The target was a bacterial protein annotated as dihydroorotate dehydrogenase, or possibly one domain of it. The binding site lay mostly on loops and helices, where nonpolar side chains and exposed backbone sat among a few acidic residues.

Target sequence: MNDPHPLIYKILTPAQWQAFQNDGQFLGAPIDLADGFIHFSAEHQVEETVAKHFAGQGDLILAEVATDSLGEALRWEVSRGGDLFPHLYAPLALKAVVRHTVLPQLETGSHRFPVQW

The binder was a nanobody of 117 residues, numbered here sequentially along the chain.

Starting sequence: EVQLVESGGGLVQPGRSLTLSCAASGSTEGILVMGWYRQAPGKQRELVAAIARSRAIYADSVKGRFTISRDNAKNSIYLQMNSLRPEDTALYYCARLVYRKFWQFYWGQGTQVTVSS

Modelled complex:
Amino acid sequence: MNDPHPLIYKILTPAQWQAFQNDGQFLGAPIDLADGFIHFSAEHQVEETVAKHFAGQGDLILAEVATDSLGEALRWEVSRGGDLFPHLYAPLALKAVVRHTVLPQLETGSHRFPVQW
Amino acid sequence: EVQLVESGGGLVQPGRSLTLSCAASGSTEGILVMGWYRQAPGKQRELVAAIARSRAIYADSVKGRFTISRDNAKNSIYLQMNSLRPEDTALYYCARLVYRKFWQFYWGQGTQVTVSS
């Protein structure tokens, strides 16, 4: 299988992450529920997504998700600026998360990314 | 199939309160999320409040003012809207997200809330 995006990324608040761990599945953030699918980012899209949509919201969780576990519910669709973004039309199972990383908020309102994430 | 009927909308003055009700009939299998959405003229539909499993989720613009609740015996959800503002004016929809094989939303027909002096 030739998968150009073996991993995709979800930005969560700590409260959302805690709830996700408790529930075993994630049904969506408010924007996901509004749009009718769970929004993800490809690796190259993550930093822009955080800067545009999560500045000023406190520390964040960057959840890394294996795409091969998501099946046909994962669709790559054109969105902002004409790029393709991964959209999941199903609940996200906790077992699909292979790693998570804390993104601390800096005084400027932006977020610190680890050197290797 | 699933039918959703909203009630409780109307014209109210700023600062006043309304309670919206949504009665559902039909199948209850596979329900993941129940909630309220709104659409103002010329704007996209947005999430207002939802119950996902046992957790209430609110749009930032309504936190502290609106409260969602449910009565499982009556197969109903409610939205208590306090401290209403003109920008809350919109058509309010009850919705359910169901997942059996596919992620699927069901919508009511909407109830108008108008907040004006």
């Amino acid at each position: 299988m030739n998968d150009p995006h073996p991993l995709i990324y979800k930005i969560l608040t700590p409260a959302q992450w805690q709830a996700f761990q408790n529930d075993g599945q994630f049904l969506g953030a408010p924007i996901d529920l509004a749009d009718g699918f769970i929004h993800f980012s490809a690796e190259h899209q993550v930093e822009e997504t955080v800067a545009k949509h999560f500045a000023g919201q406190g520390d964040l969780i960057l959840a890394e998700v294996a795409t091969d576990s998501l099946g046909e519910a994962l669709r790559w669709e054109v969105s902002r600026g004409g790029d393709l973004f991964p959209h999941l039309y199903a609940p996200l199972a906790l077992k699909a998360v292979v790693r998570h990383t804390v993104l601390p908020q800096l005084e400027t309102g932006s977020h610190r990314f680890p050197v290797q994430w | 199939e699933v039918q959703l009927v909203e009630s409780g909308g109307g014209l109210v003055q700023p600062g006043r309160s309304l309670t919206l009700s949504c009665a559902a009939s039909g199948s209850t299998e596979g329900i993941l999320v129940m909630g309220w959405y709104r659409q103002a003229p010329g704007k996209q539909r947005e999430l207002v409040a939802a119950i996902a499993r046992s957790r209430a989720i609110y749009a930032d613009s309504v936190k502290g003012r609106f409260t969602i609740s449910r009565d499982n015996a009556k197969n109903s959800i409610y939205l208590q809207m306090n401290s209403l503002r003109p920008e809350d004016t919109a058509l309010y929809y009850c919705a359910r997200l169901v997942y059996r094989k596919f992620w699927q939303f069901y919508w009511g027909q909407g109830t108008q809330v108008t907040v004006s002096s």

All structures and binding effects were predicted from modelled interfaces, and none was measured. Each design was made from the best one so far, called the parent, and compared with it.

The first design changed phenylalanine 105 to tyrosine in the binder's CDR3, where the ring rested on target Gly36. With this change, the binder was predicted to bind much less tightly. It could no longer be placed reliably on the target, so the cause was uncertain, though the added hydroxyl may have found no room.

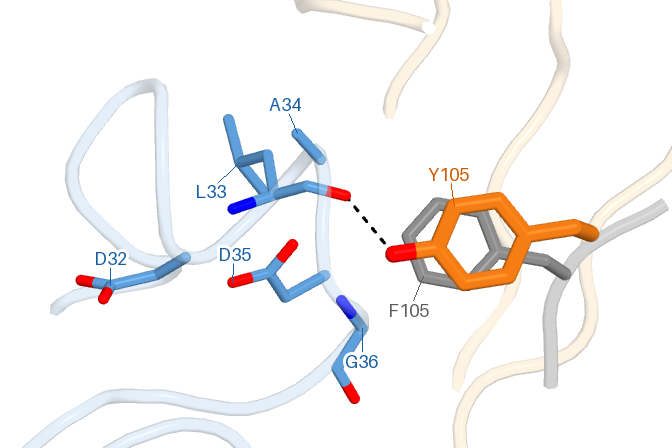
Phenylalanine 105 to tyrosine beside target Asp32 through Gly36, with the old side chain gray, the new one orange and target residues blue. In every panel, a dashed line is a polar contact in that particular model; a bond that most other predictions lack is treated as absent in the text.

Also in CDR3, tryptophan 103 was changed to phenylalanine. The indole had lain against target Ile38, Tyr89, Ala90 and Pro91. The variant was expected to bind more avidly than the parent, and it became the new parent. Phe103 traded Ile38 for Gly36 and Phe37, kept the other contacts, and formed a main-chain hydrogen bond with the backbone of Tyr89. Binder Phe102 and Phe105 also reached target Glu72 and Asp35, respectively. The smaller ring probably let the loop settle better.

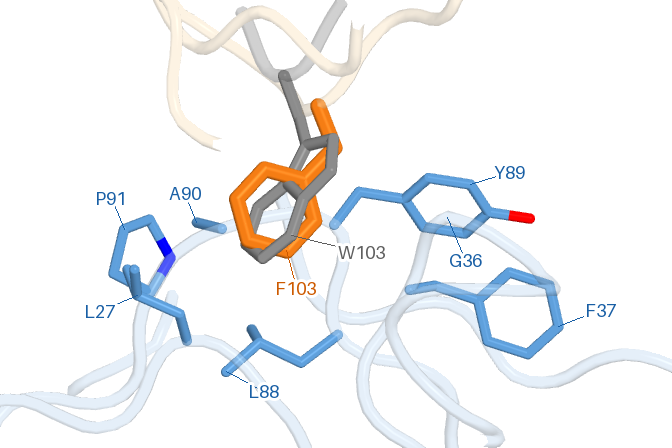
Tryptophan 103 to phenylalanine, with target Gly36, Phe37, Tyr89, Ala90 and Pro91.

The next design changed phenylalanine 105 to serine, removing a ring that now touched target Asp35 and Gly36. The computed verdict was essentially unchanged binding, and the parent was kept. Ser105 only grazed Gly36, which suggested that the phenyl ring had contributed little.

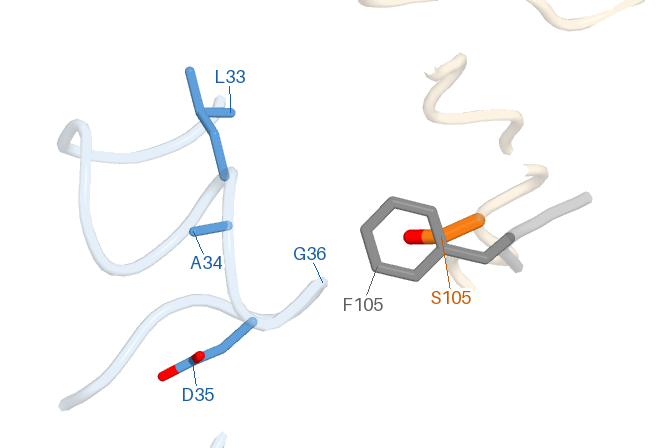
Phenylalanine 105 to serine, with target Leu33 through Gly36.

Leucine 32 to isoleucine in CDR1 was paired with leucine 97 to glutamine in CDR3. Leu32 had brushed target Leu27, while Leu97 sat against target Gly36. In the prediction, the pair seemed to hurt binding badly. Ile32 still brushed Leu27, and Gln97 made only faint contact with target Leu33 and Gly36. A polar amide in place of a packed leucine was a plausible cause, although the two changes were not separated.

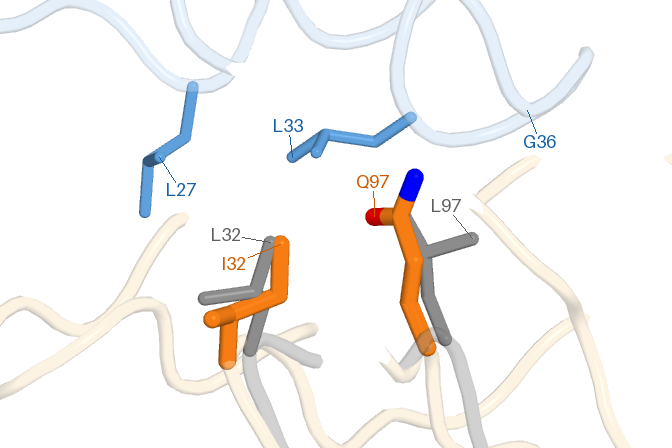
Leucine 32 to isoleucine and leucine 97 to glutamine, with target Leu27, Leu33 and Gly36.

Leucine 97 to asparagine then altered the same contact with target Gly36, this time alone. With asparagine present, the binder's hold was predicted to loosen greatly. No dependable bound arrangement emerged, but the result fitted the idea that this position tolerated polar side chains poorly.

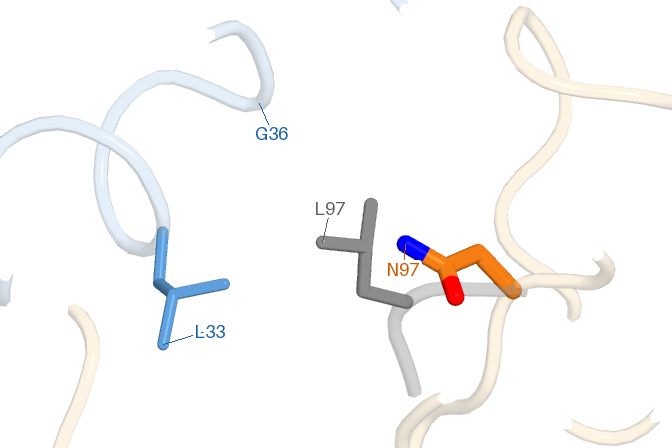
Leucine 97 to asparagine, with target Leu33 and Gly36.

Leucine 97 to valine put a shorter, branched hydrocarbon in place of the one touching target Gly36. With this applied, modelled binding was reduced, so leucine stayed. Val97 made no lasting contact, binder Phe103 came away from Gly36, and binder Phe105 lost target Asp35. The position seemed to need leucine's reach as well as its nonpolar character.

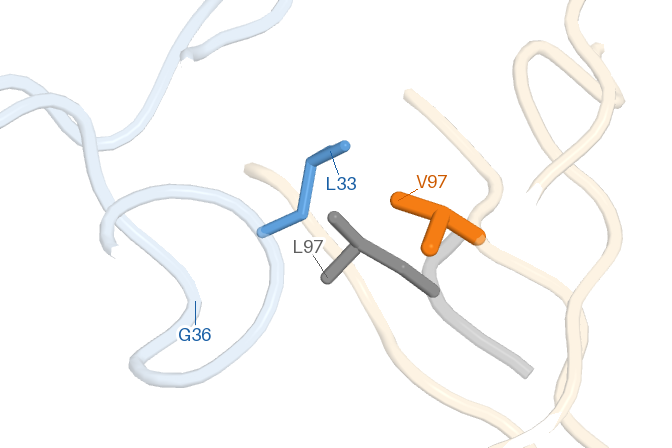
Leucine 97 to valine, with target Leu33 and Gly36.

Two CDR3 changes came together, tyrosine 99 to phenylalanine and phenylalanine 105 to histidine. Tyr99 had covered target Ala90 and Pro91, and Phe105 target Asp35 and Gly36. With both, the binder was predicted to bind far more tightly, and this design became the parent. Phe99 kept the same partners without the hydroxyl. His105 lay along target Ala34, Asp35 and Gly36 and hydrogen-bonded to the backbone of Leu33. A compact polar ring plausibly suited this exposed main chain, though the gain could not be assigned to either change alone.

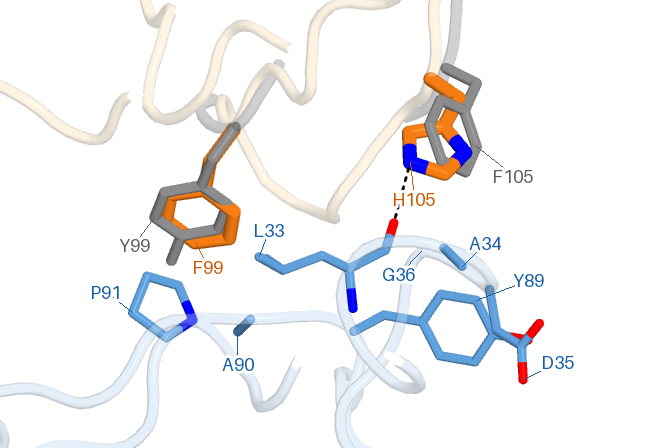
Tyrosine 99 to phenylalanine and phenylalanine 105 to histidine, with target Leu33 through Gly36 and Tyr89 through Pro91.

Glutamate 29 to serine changed a CDR1 residue that had no stable contact with the target. The variant was expected to bind about as well as the parent and was not carried forward. Serine found no partner either, so the lost charge probably lay too far away to matter.

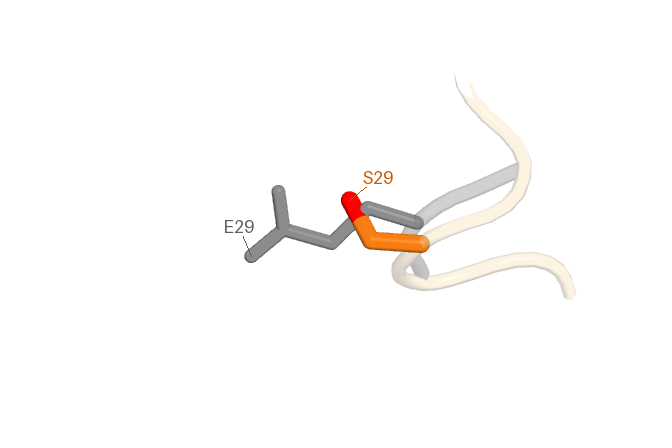
Glutamate 29 to serine, with no target residue near enough to draw.

Arginine 100 to glutamate reversed a charge in CDR3, at a residue with no persistent target contact. The computed verdict was reduced binding. Glu100 also stayed clear of the target, so its own contacts did not explain the result. Longer-range repulsion from the target's acidic residues was one possibility.

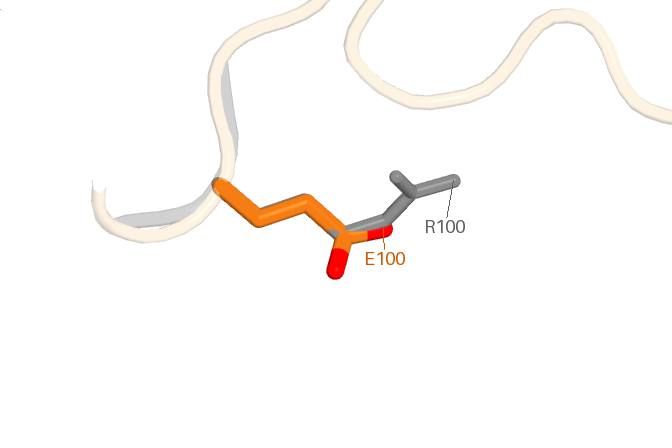
Arginine 100 to glutamate, with no target residue near enough to draw.

In CDR2, alanine 52 to tyrosine enlarged a side chain that had only just reached target Leu27. The change seemed binding-neutral in the prediction and was not kept. Tyr52 pressed on target Asp23 and Leu27 and hydrogen-bonded to Gln25, while binder Arg53 gained a salt bridge to Asp23. However, binder Arg55 lost target Ala19 and binder His105 lost target Gly36, so gains and losses may have cancelled.

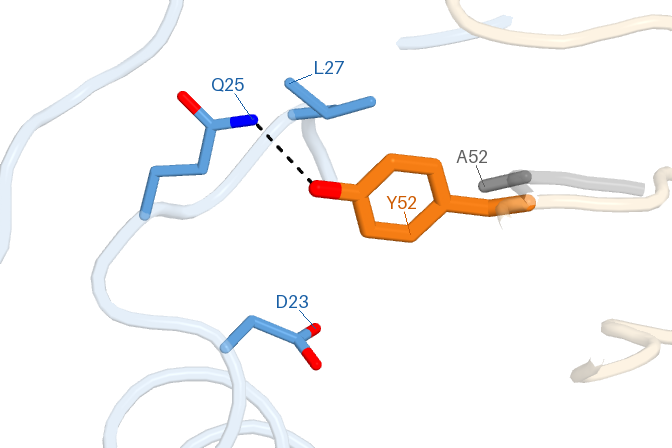
Alanine 52 to tyrosine, with target Asp23, Gln25 and Leu27.

Arginine 55 to serine shortened a CDR2 residue that lay against target Ala19 and formed a salt bridge with Asp23. With serine there, the binder's hold was expected to loosen. Ser55 reached neither residue, and the missing charge pair with this target helix was the likely cost.

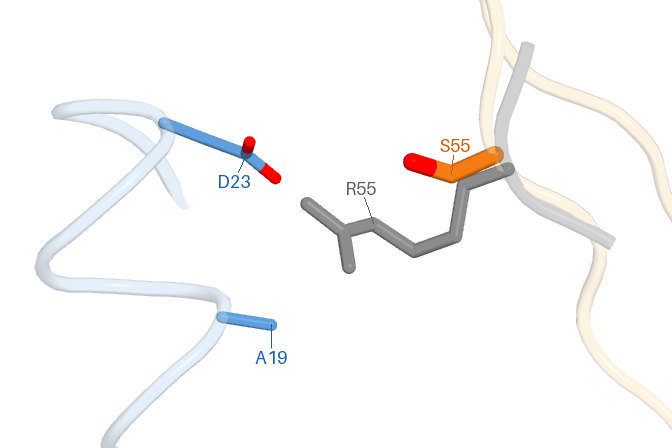
Arginine 55 to serine, with target Ala19 and Asp23.

Phenylalanine 103 to tryptophan restored the starting residue where the phenyl ring met target Gly36, Phe37 and Tyr89 through Pro91. With the reversal applied, predicted binding was reduced. Trp103 kept the backbone bond to Tyr89, added a hydrogen bond to the Ala90 backbone and reached target Leu27, but it lost Phe37. Binder Leu32 and His105 also lost their contacts with Leu27 and Gly36, respectively. The larger ring apparently disturbed the surrounding fit by more than its new contacts repaid.

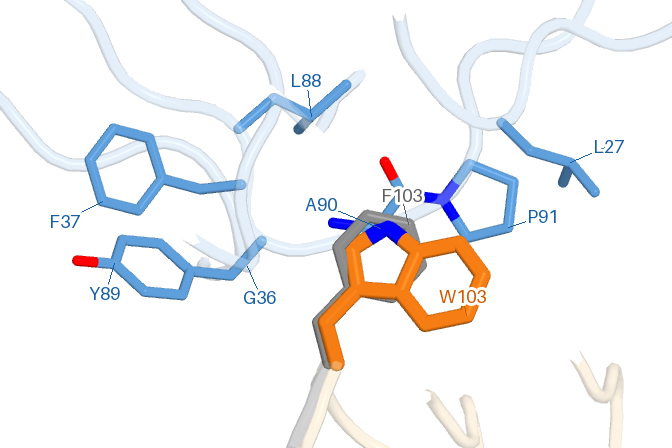
Phenylalanine 103 to tryptophan, with target Leu27, Gly36, Phe37 and Leu88 through Pro91.

Next door, phenylalanine 102 to leucine replaced a ring that touched target Glu72, Ala73 and Tyr89. With leucine, the modelled binder appeared to bind about as tightly, and the parent stood. Leu102 gave up Glu72 but held Ala73 and Tyr89, suggesting that nonpolar bulk was enough here.

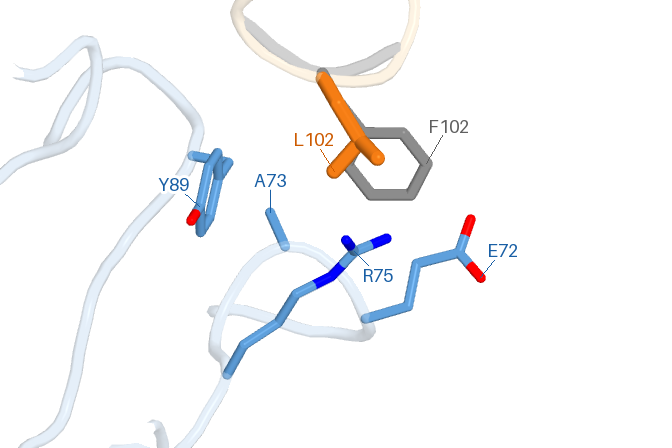
Phenylalanine 102 to leucine, with target Glu72, Ala73, Arg75 and Tyr89.

Phenylalanine 99 to arginine placed a charge where the ring had covered target Ala90 and Pro91. The variant was predicted to bind far less avidly than the parent. Arg99 found no steady partner, and contacts shifted elsewhere, with binder Leu32 leaving target Leu27 and binder Phe102 leaving target Glu72. Alanine and proline offer a good surface for an aromatic ring but no opposite charge, which probably explained the loss.

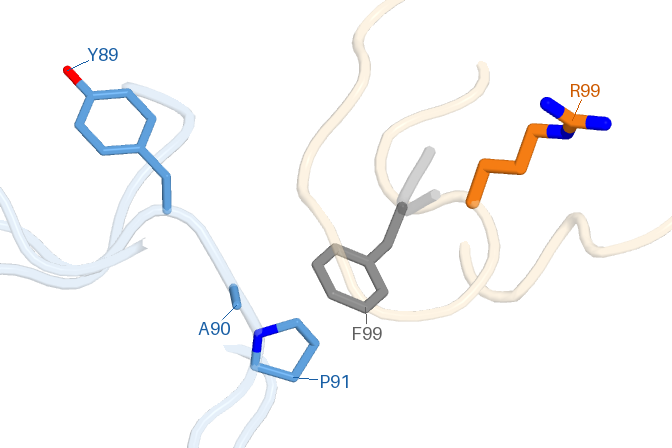
Phenylalanine 99 to arginine, with target Tyr89, Ala90 and Pro91.

Alanine 52 to tyrosine returned alongside glutamine 104 to arginine in CDR3. Ala52 had grazed target Leu27, and Gln104 had no regular contact. The computed verdict was much the same binding, and neither change was kept. Tyr52 again touched Leu27 and bonded to target Gln25, with the same trade-offs elsewhere as before. Arg104 did not engage the target and seemed to add nothing.

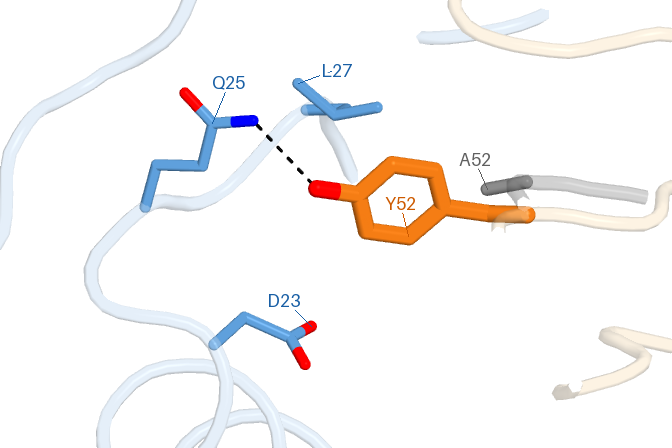
Alanine 52 to tyrosine, with target Asp23, Gln25 and Leu27.

Histidine 105 to valine replaced the ring that bonded to the target's Leu33 backbone and lay along Ala34 through Gly36. As modelled, the change seemed to hurt binding. Val105 touched only Gly36, and the binder's framework Tyr37 also lost its hydrogen bond and packing with Leu33. This suggested that histidine mattered in its own right, perhaps partly by keeping Tyr37 seated.

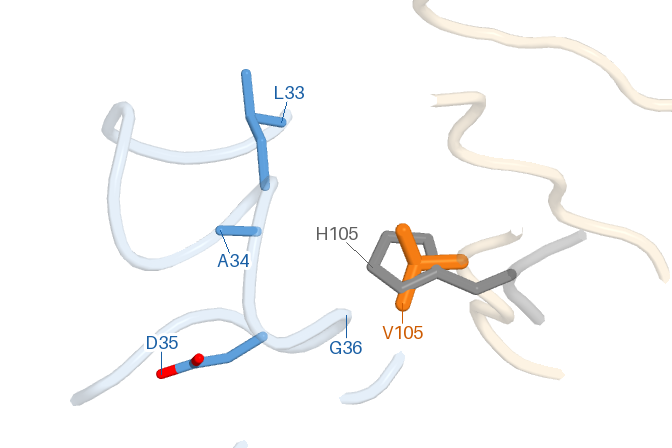
Histidine 105 to valine, with target Leu33 through Gly36.

Valine 33 to isoleucine in CDR1 was combined with alanine 56 to leucine in CDR2. Binder Val33 had rested on target Leu33, while Ala56 made no consistent contact. With both present, the binder's hold was predicted to loosen. Ile33 kept Leu33 and added target Leu27, and Leu56 remained off the target. The contacts did not explain the loss or show which change caused it.

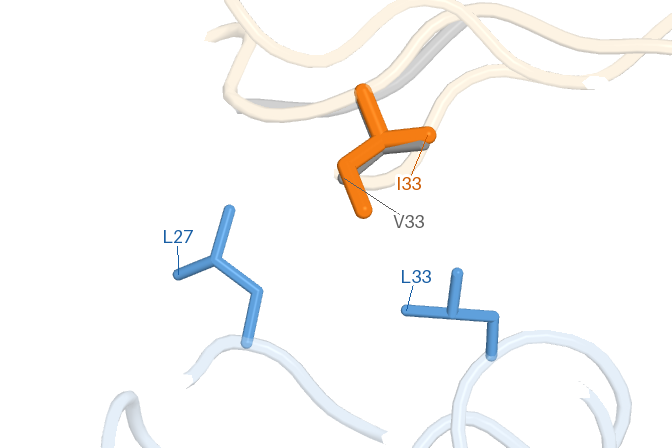
Valine 33 to isoleucine, with target Leu27 and Leu33.

The best design overall carried tyrosine 99 to phenylalanine, tryptophan 103 to phenylalanine and phenylalanine 105 to histidine. It was predicted to bind far better than the starting nanobody, with a confidently modelled interface.

Final sequence: EVQLVESGGGLVQPGRSLTLSCAASGSTEGILVMGWYRQAPGKQRELVAAIARSRAIYADSVKGRFTISRDNAKNSIYLQMNSLRPEDTALYYCARLVFRKFFQHYWGQGTQVTVSS

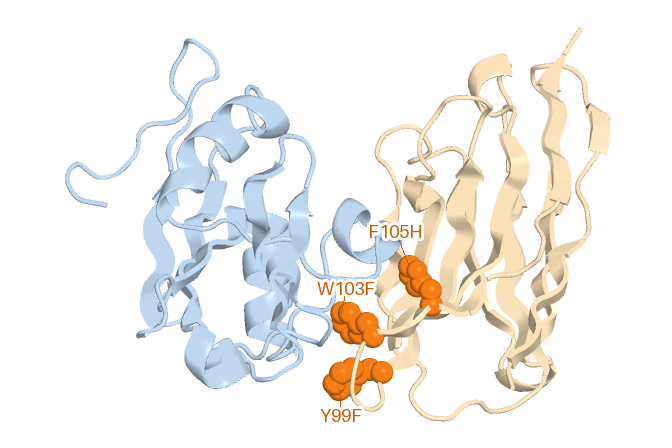
The final complex, with the target pale blue, the binder pale orange and the side chains that differ from the start as orange spheres.

The predictions favored an interface carried largely by CDR3. Target Ala90 and Pro91 suited an aromatic ring at binder position 99, and position 103 did better with phenylalanine than tryptophan, its backbone paired with target Tyr89. The target stretch from Leu33 to Gly36 was best met by leucine at 97 and a hydrogen-bonding histidine at 105, alongside framework Tyr37. Binder position 102 accepted either phenylalanine or leucine. Positive charge complemented the acidic residues, with binder Arg55 paired to target Asp23 and binder Lys101, which was never varied, to target Glu72.

The predictions argued against polar or shorter side chains at binder position 97, arginine at 99, glutamate at 100, tyrosine or valine at 105, and the removal of Arg55. They also gave no reward for extra contacts at 52 or 103 when existing ones were lost in exchange.